Designing a nanobody against peptidyl-prolyl cis-trans isomerase C

The target, peptidyl-prolyl cis-trans isomerase C: MFKTAAAVHILVKHKEQAEDIIKQLNNGANFGALAKRYSSCPSAKKGGDLGEFKRGQMVPQFDKVAFSGELLVPHLVKTKFGWHVVKVLYRT

The starting nanobody: EVQLVESGGGLVQPGRSLTLSCAASGFTFSDFEMGWYRQAPGKQRELVAAILEDDPDYADSVKGRFTISRDNAKNSIYLQMNSLRPEDTALYYCAAIDPSTMRYYWGQGTQVTVSS

Predicted starting complex, target first:
């Protein structure tokens, strides 16, 4: 059972924005650059970096992706803050 | 340093009302999603109500009975609990979600017991 994950994310207001960012990522765009340009989260200044976190520290939708989702691919996650494009970097 | 201090819990009879308060400090209060969670003995912690800005959201089990409100000037949230039932008995936690890290912060909890 993995206890720790690391992830990056981009937070936008509308689903369509998040889907467009995923298309750009799938076409080879740099995640950090897109985060700096589009993300409304303060982590945008750090390229969307959320650092390491433990299982259960994030809201359930985020936690599920972080510990069950495919690594290194973009995932779409909805929270009350908006729509997140989340990429899980590693688990330990 | 994020601090969340709940108050207003107690023992009440079914059908009565209770108001919980949470005073927050150590962060830019207006930026955080705030919420109330509860945990009954032997159960997992569950969402009761959450609010971001003026947009509240409720668990189905409490809709129409509970109201969350937010006062940014007082760095506080409240939970008005009407028509209380024995199944509402739990330790109620104030929670804050930091938008920069997507992490929860938790208070110590205030006990609500609904019993005859």
């Amino acid at each position: 059972m993995f206890k720790t994950a690391a992830a990056v994310h981009i937070l936008v207001k509308h689903k369509e924005q998040a889907e467009d960012i995923i298309k750009q990522l799938n076409n080879g765009a740099n995640f950090g650059a897109l985060a700096k340009r589009y993300s409304s989260c303060p982590s945008a200044k750090k390229g969307g970096d959320l650092g390491e976190f433990k299982r259960g520290q994030m809201v359930p939708q985020f936690d599920k992706v972080a510990f069950s989702g495919e690594l290194l691919v973009p995932h779409l996650v909805k929270t009350k803050f908006g729509w997140h494009v989340v990429k899980v970097l590693y688990r330990t | 340093e994020v601090q969340l201090v709940e108050s207003g819990g107690g023992l009440v009879q079914p059908g009565r009302s209770l108001t919980l308060s949470c005073a927050a400090s150590g962060f830019t209060f207006s930026d955080f999603e705030m919420g109330w969670y509860r945990q009954a003995p032997g159960k997992q912690r569950e969402l009761v109500a959450a609010i971001l800005e003026d947009d509240p959201d409720y668990a189905d089990s409490v809709k129409g009975r509970f109201t969350i409100s937010r006062d940014n000037a007082k760095n506080s949230i409240y939970l008005q609990m009407n028509s209380l039932r024995p199944e509402d008995t739990a330790l109620y936690y104030c929670a804050a979600i930091d938008p920069s890290t997507m992490r929860y912060y938790w208070g110590q909890g205030t006990q609500v017991t609904v019993s005859s």

The target site combines loop residues such as Gln57, Met58, Val59, Lys80 and Phe81, strand residues including His9, Leu50, Glu52 and His84, and helical Pro42, Pro60 and Phe62. Numbering is sequential along each chain, with no antibody scheme applied.

All structures and binding outcomes here are computed, not measured. Each trial makes swaps in the current lead, initially the starting nanobody.

1. The swaps p.Ile97Val and p.Ser100Asp both fall in the binder's CDR3 loop. The starting design has no reliable pose, so the old contacts are unknown. The pair is predicted to improve binding and gives a new lead. Val97 packs against target Val59 and Phe81, while Asp100 meets target Pro42 and hydrogen-bonds to the backbone of target Ser43. Either swap could be helping to seat the loop.

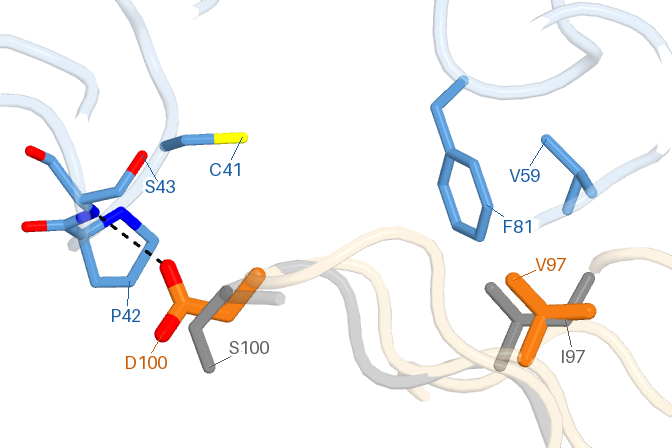
The swaps p.Ile97Val and p.Ser100Asp, with old side chains gray, new ones orange, and target residues including Pro42, Ser43, Val59 and Phe81 blue. Here and below, any dashes link polar atoms that lie close in one sampled model; the text follows the consensus of the predictions, so the two can differ.

2. In CDR3, p.Val97Phe enlarges the residue against target Val59 and Phe81, and p.Arg103Ser removes an arginine that touches target Met58 and hydrogen-bonds to the target backbone at Leu50 and Glu52. The variant is expected to be a much weaker binder and cannot be placed confidently. Crowding or lost hydrogen bonds could be responsible.

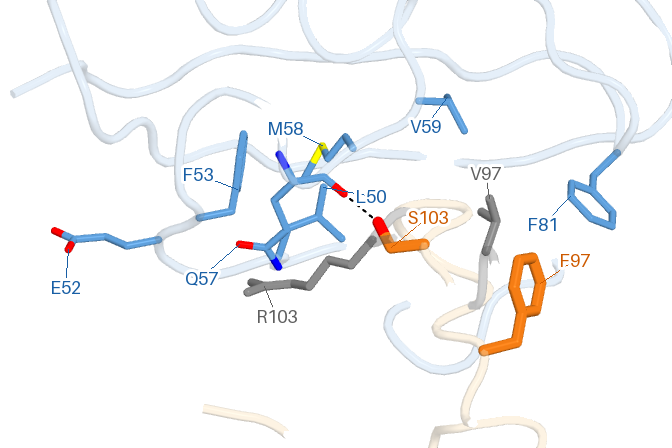
The swaps p.Val97Phe and p.Arg103Ser with target Leu50, Glu52, Met58, Val59 and Phe81.

3. This trial pairs p.Leu52Thr in CDR2 with p.Tyr104Phe in CDR3. Leu52 rests on target Lys80 and Phe81. Tyr104 lies against target Met58, Val59 and Pro60 and shares a backbone hydrogen bond with target Gln57. Predicted binding is severely impaired, with no dependable pose. Phenylalanine keeps the ring, which casts suspicion on threonine, but neither swap is isolated.

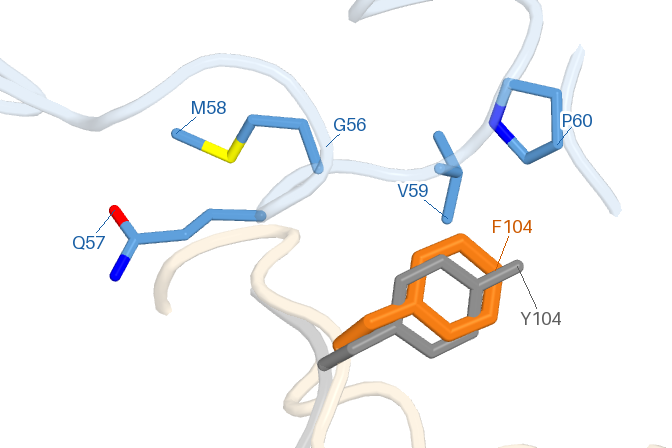
The swap p.Tyr104Phe beside target Gly56 through Pro60.

4. The swaps p.Val97Met and p.Asp100Asn alter the valine on target Val59 and Phe81 and the aspartate by target Pro42 and Ser43. They are predicted to destabilize the complex, and the pose becomes uncertain. Methionine may be too long, or neutral asparagine a poorer hydrogen-bond acceptor.

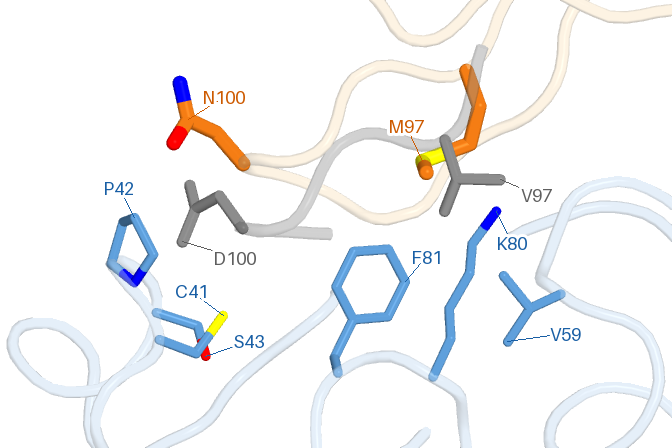
The swaps p.Val97Met and p.Asp100Asn with target Pro42, Ser43, Val59 and Phe81.

5. Here p.Asp100Leu replaces the hydrogen-bond partner of target Ser43, and p.Tyr104Lys replaces the ring along target Met58 to Pro60. A far weaker binder is expected. No clear pose emerges, perhaps because leucine's side chain cannot hydrogen-bond and lysine brings charge to a nonpolar surface.

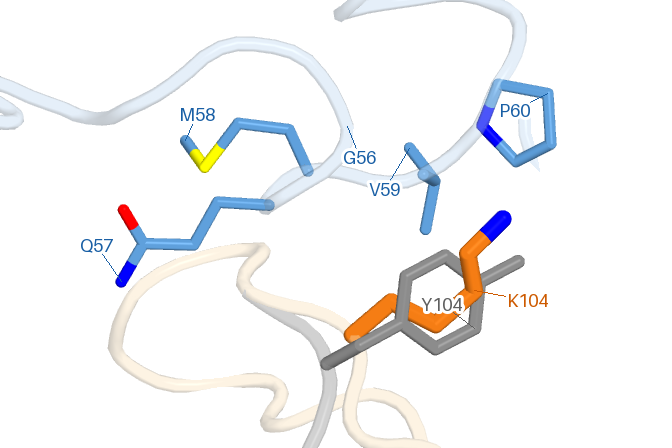
The swap p.Tyr104Lys beside target Gly56 through Pro60.

6. With p.Leu52Tyr and p.Asp100Arg, larger residues replace the leucine on target Lys80 and Phe81 and the aspartate by target Pro42 and Ser43. The pair is predicted to destabilize the complex greatly, leaving no trustworthy pose. Added bulk and charge reversal are both plausible causes.

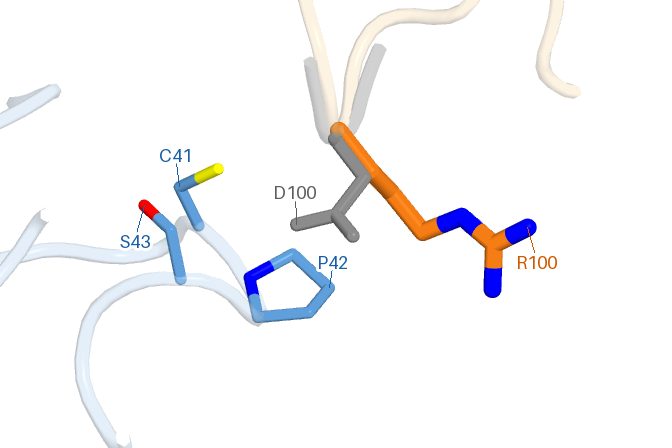
The swap p.Asp100Arg near target Cys41, Pro42 and Ser43.

7. Next come p.Asp31Pro in CDR1 and p.Met102Tyr in CDR3. Asp31 only grazes target Phe81. Met102 contacts target Phe62, Phe81 and His84 and shares a backbone hydrogen bond with target Val59. The swaps are predicted to stabilize the complex, and both join the current lead. Pro31 stays peripheral, while Tyr102 keeps methionine's contacts and adds target His9, Cys41, Leu50, Met58 and Val59 as packing partners. Elsewhere, binder Arg103 gains contact with target Gln57, and binder Glu33 loses target Phe81. Tyrosine probably fills this pocket better, though proline may contribute.

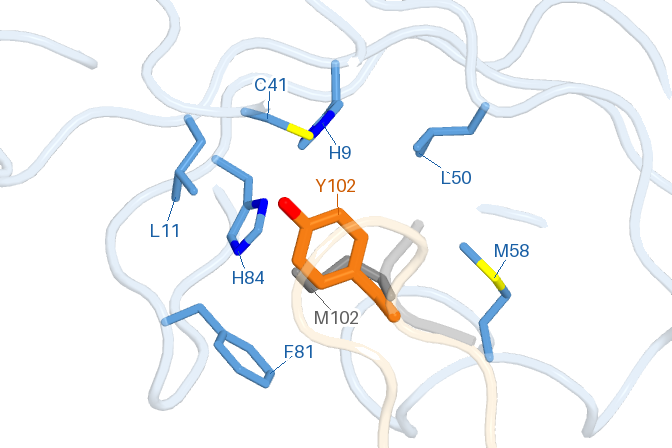
The swap p.Met102Tyr among target His9, Cys41, Leu50, Met58, Phe81 and His84.

8. The single swap p.Asp98Gly removes a CDR3 side chain that just brushes target Phe81. It is predicted to impair binding sharply, and no reliable pose remains. So slight a contact does not explain this, but glycine may make the loop too flexible.

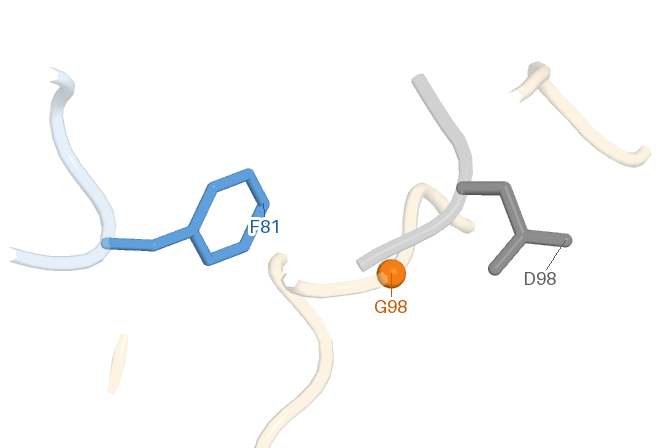
The swap p.Asp98Gly near target Phe81.

9. In CDR2, p.Leu52Ile reshapes the residue on target Lys80 and Phe81, and p.Asp57Glu lengthens one that scarcely reaches that lysine. The result is expected to be a much weaker binder, with no settled pose. Both swaps preserve chemical character, so exact shape may matter here.

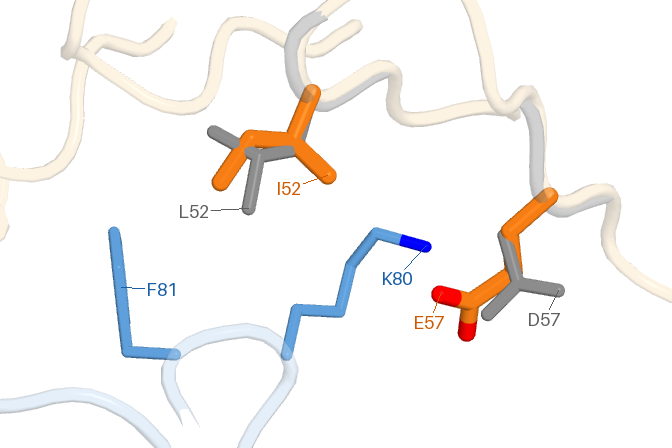
The swaps p.Leu52Ile and p.Asp57Glu, laid onto the earlier design's pose, with target Lys80 and Phe81.

10. In CDR1, p.Glu33Ala trims a glutamate that lies against target Lys80. This is predicted to impair binding. Ala33 touches target Phe81 instead, which apparently does not make up for losing a negative side chain beside the positive lysine.

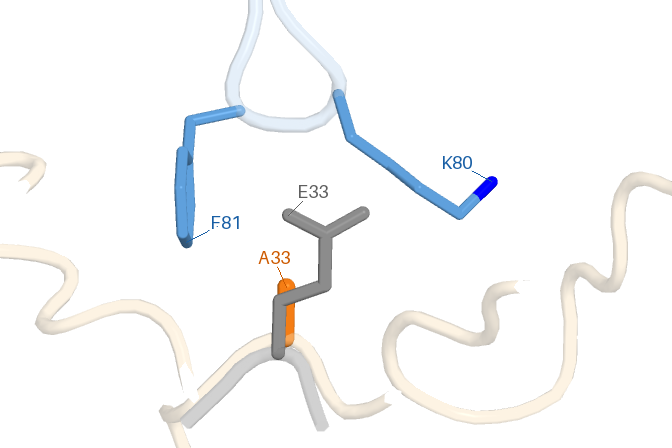
The swap p.Glu33Ala with target Lys80 and Phe81.

11. The swap p.Asp57Leu removes a charge at the fringe of target Lys80, while p.Tyr104His changes the ring on target Met58 to Pro60. Strong destabilization of the complex is predicted, and the binder cannot be placed reliably. The lost charge or the smaller, more polar ring could be the cause.

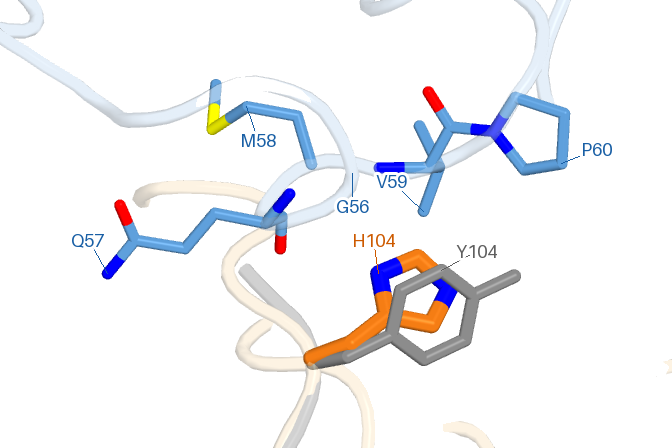
The swap p.Tyr104His, laid onto the earlier design's pose, beside target Gly56 through Pro60.

12. This trial combines p.Val97Phe, at the contact with target Val59 and Phe81, and p.Tyr104Met, at the contact with target Met58 to Pro60. Together they are predicted to impair binding severely. The pose is again unresolved, as in trial 2, hinting that binder position 97 lacks room for a ring.

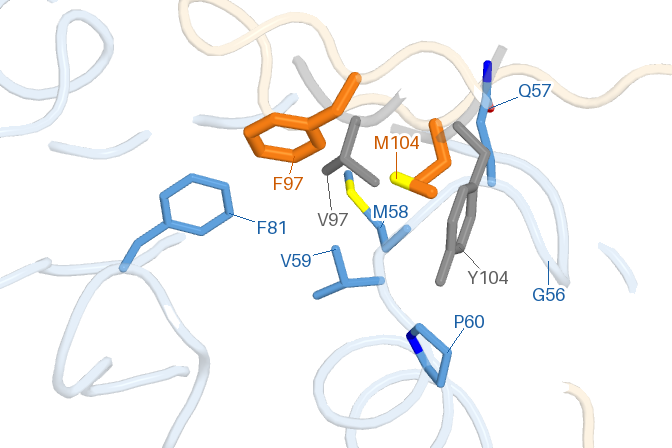
The swaps p.Val97Phe and p.Tyr104Met with target Gly56 through Pro60 and Phe81.

13. Now p.Glu33Trp replaces the glutamate on target Lys80, and p.Tyr104His the tyrosine on target Met58 to Pro60. This variant is expected to be a far weaker binder and has no convincing pose. Tryptophan may crowd the lysine, although histidine, shared with trial 11, could also account for the loss.

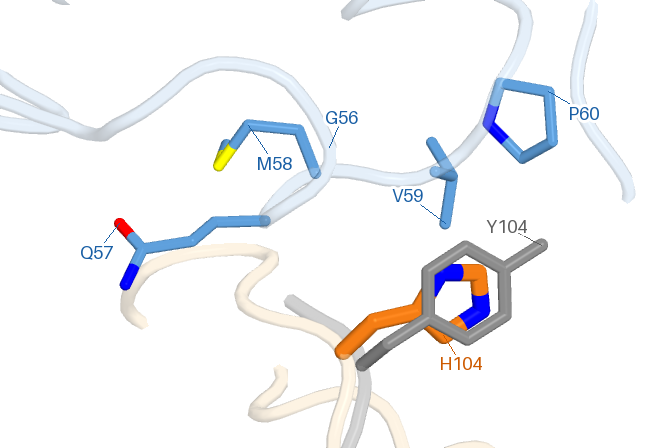
The swap p.Tyr104His beside target Gly56 through Pro60.

14. The swaps p.Asp98Tyr and p.Tyr104Asn add a ring where aspartate skims target Phe81 and remove the one along target Met58 to Pro60. They are predicted to destabilize the complex heavily. Without a credible pose, a distorted CDR3 and lost nonpolar packing remain guesses.

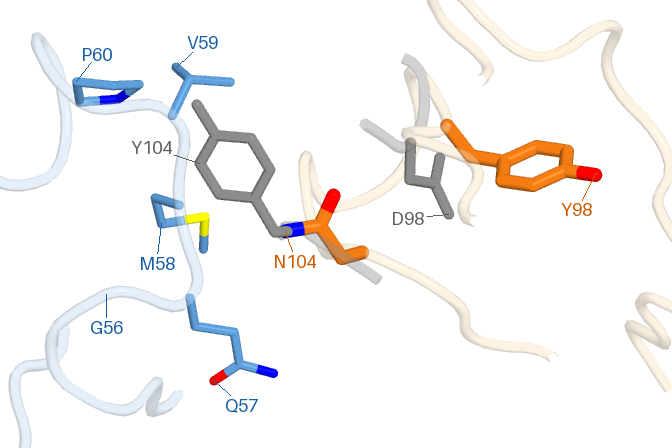
The swaps p.Asp98Tyr and p.Tyr104Asn with target Gly56 through Pro60.

15. Two starting residues return with p.Val97Ile and p.Tyr102Met, replacing the valine on target Val59 and Phe81 and the tyrosine in the pocket. A weaker binder is expected. Ile97 keeps valine's partners, but Met102 loses target His9, Cys41, Leu50 and Met58. The emptier pocket is the likelier cause, despite contacts gained by binder Glu33, Asp55 and Asp100, though isoleucine may share the blame.

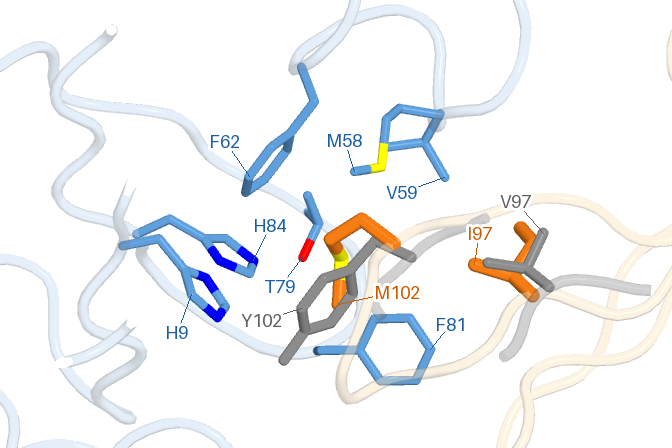
The swaps p.Val97Ile and p.Tyr102Met with target His9, Val59, Phe62, Phe81 and His84.

16. On its own, p.Tyr104Ile replaces the ring that covers target Met58, Val59 and Pro60. It is predicted to improve binding greatly, and the variant becomes the current lead. Ile104 keeps the backbone hydrogen bond to target Gln57 and the packing against Met58 and Val59, but gives up Pro60. Binder Glu33 regains target Phe81, and binder Arg103 trades packing against target Gln57 for a hydrogen bond. A compact, beta-branched side chain may let the loop settle better, though the contacts alone hardly explain so large a gain.

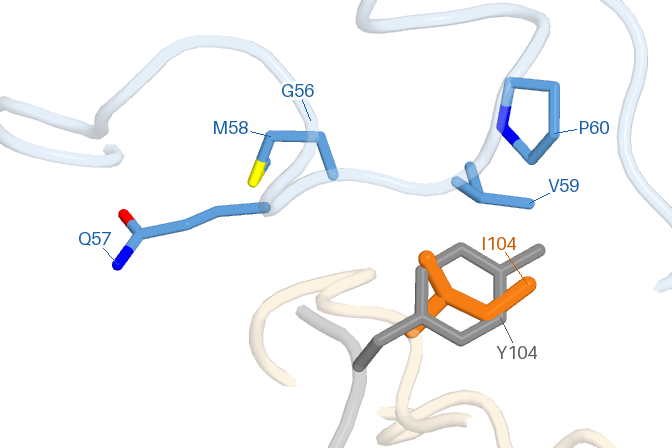
The swap p.Tyr104Ile beside target Gly56 through Pro60.

17. The swaps p.Tyr102Met and p.Ile104Leu change the pocket tyrosine and the isoleucine on target Met58 and Val59. The pair is predicted to destabilize the complex. Both backbone hydrogen bonds survive, but Met102 loses target His9, Cys41 and Leu50, and Leu104 loses target Met58. Binder Arg103 shifts from target Gln57 to target Met58 and the Leu50 backbone. Thinner packing at either swapped position could explain the result.

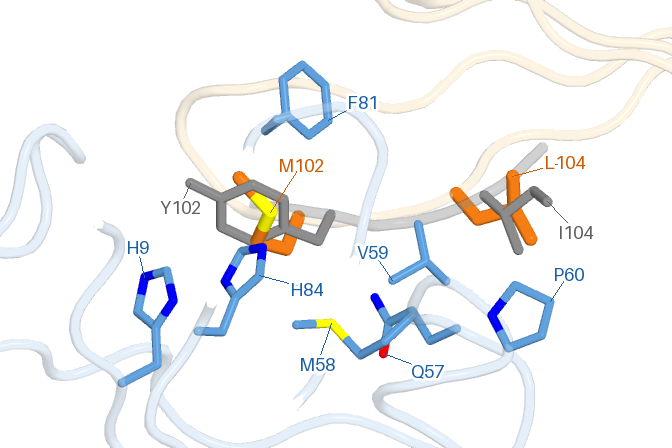
The swaps p.Tyr102Met and p.Ile104Leu with target His9, Gln57, Met58, Val59, Phe81 and His84.

The best design overall comes from trial 16 and carries p.Asp31Pro, p.Ile97Val, p.Ser100Asp, p.Met102Tyr and p.Tyr104Ile. It has a confidently modelled interface and is expected to be a much stronger binder than the starting nanobody.

Its sequence: EVQLVESGGGLVQPGRSLTLSCAASGFTFSPFEMGWYRQAPGKQRELVAAILEDDPDYADSVKGRFTISRDNAKNSIYLQMNSLRPEDTALYYCAAVDPDTYRIYWGQGTQVTVSS

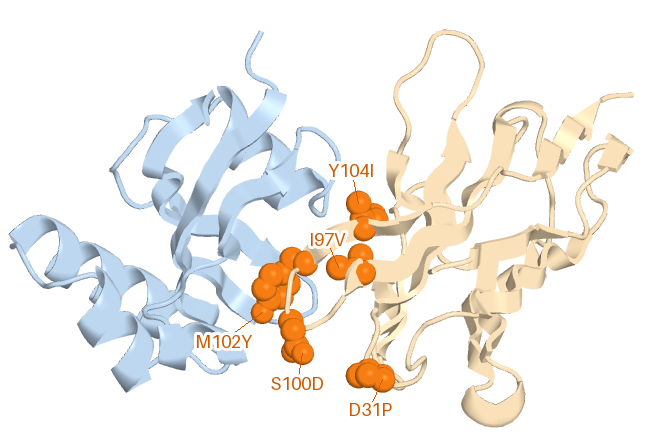
The whole final complex, with the target pale blue, the binder pale orange, and side chains that differ from the start as orange spheres.

Against this target, the predictions favor a CDR3 that pairs its backbone with target Gln57 and Val59 and supports that pairing with closely fitting side chains. On the binder, that means tyrosine at 102 to reach target His9, Cys41 and Leu50, compact isoleucine at 104 against target Met58 and Val59, and small, nonpolar valine at 97. Of these, only the isoleucine's benefit is shown in isolation.

Around that core, they favor keeping binder Asp100 by target Pro42, Arg103 as a hydrogen-bond donor, and Leu52 on target Lys80 and Phe81. Acidic residues appear to suit that lysine: binder Glu33 packs against it, and Asp55 and Asp57 form salt bridges with it.

The clearest things to avoid in the binder are glycine at 98 and alanine at 33, each predicted to impair binding alone. Paired swaps also argue, less firmly, against bulk at 97, replacing Leu52, Asp100 or Arg103, and placing lysine, histidine or asparagine at 104.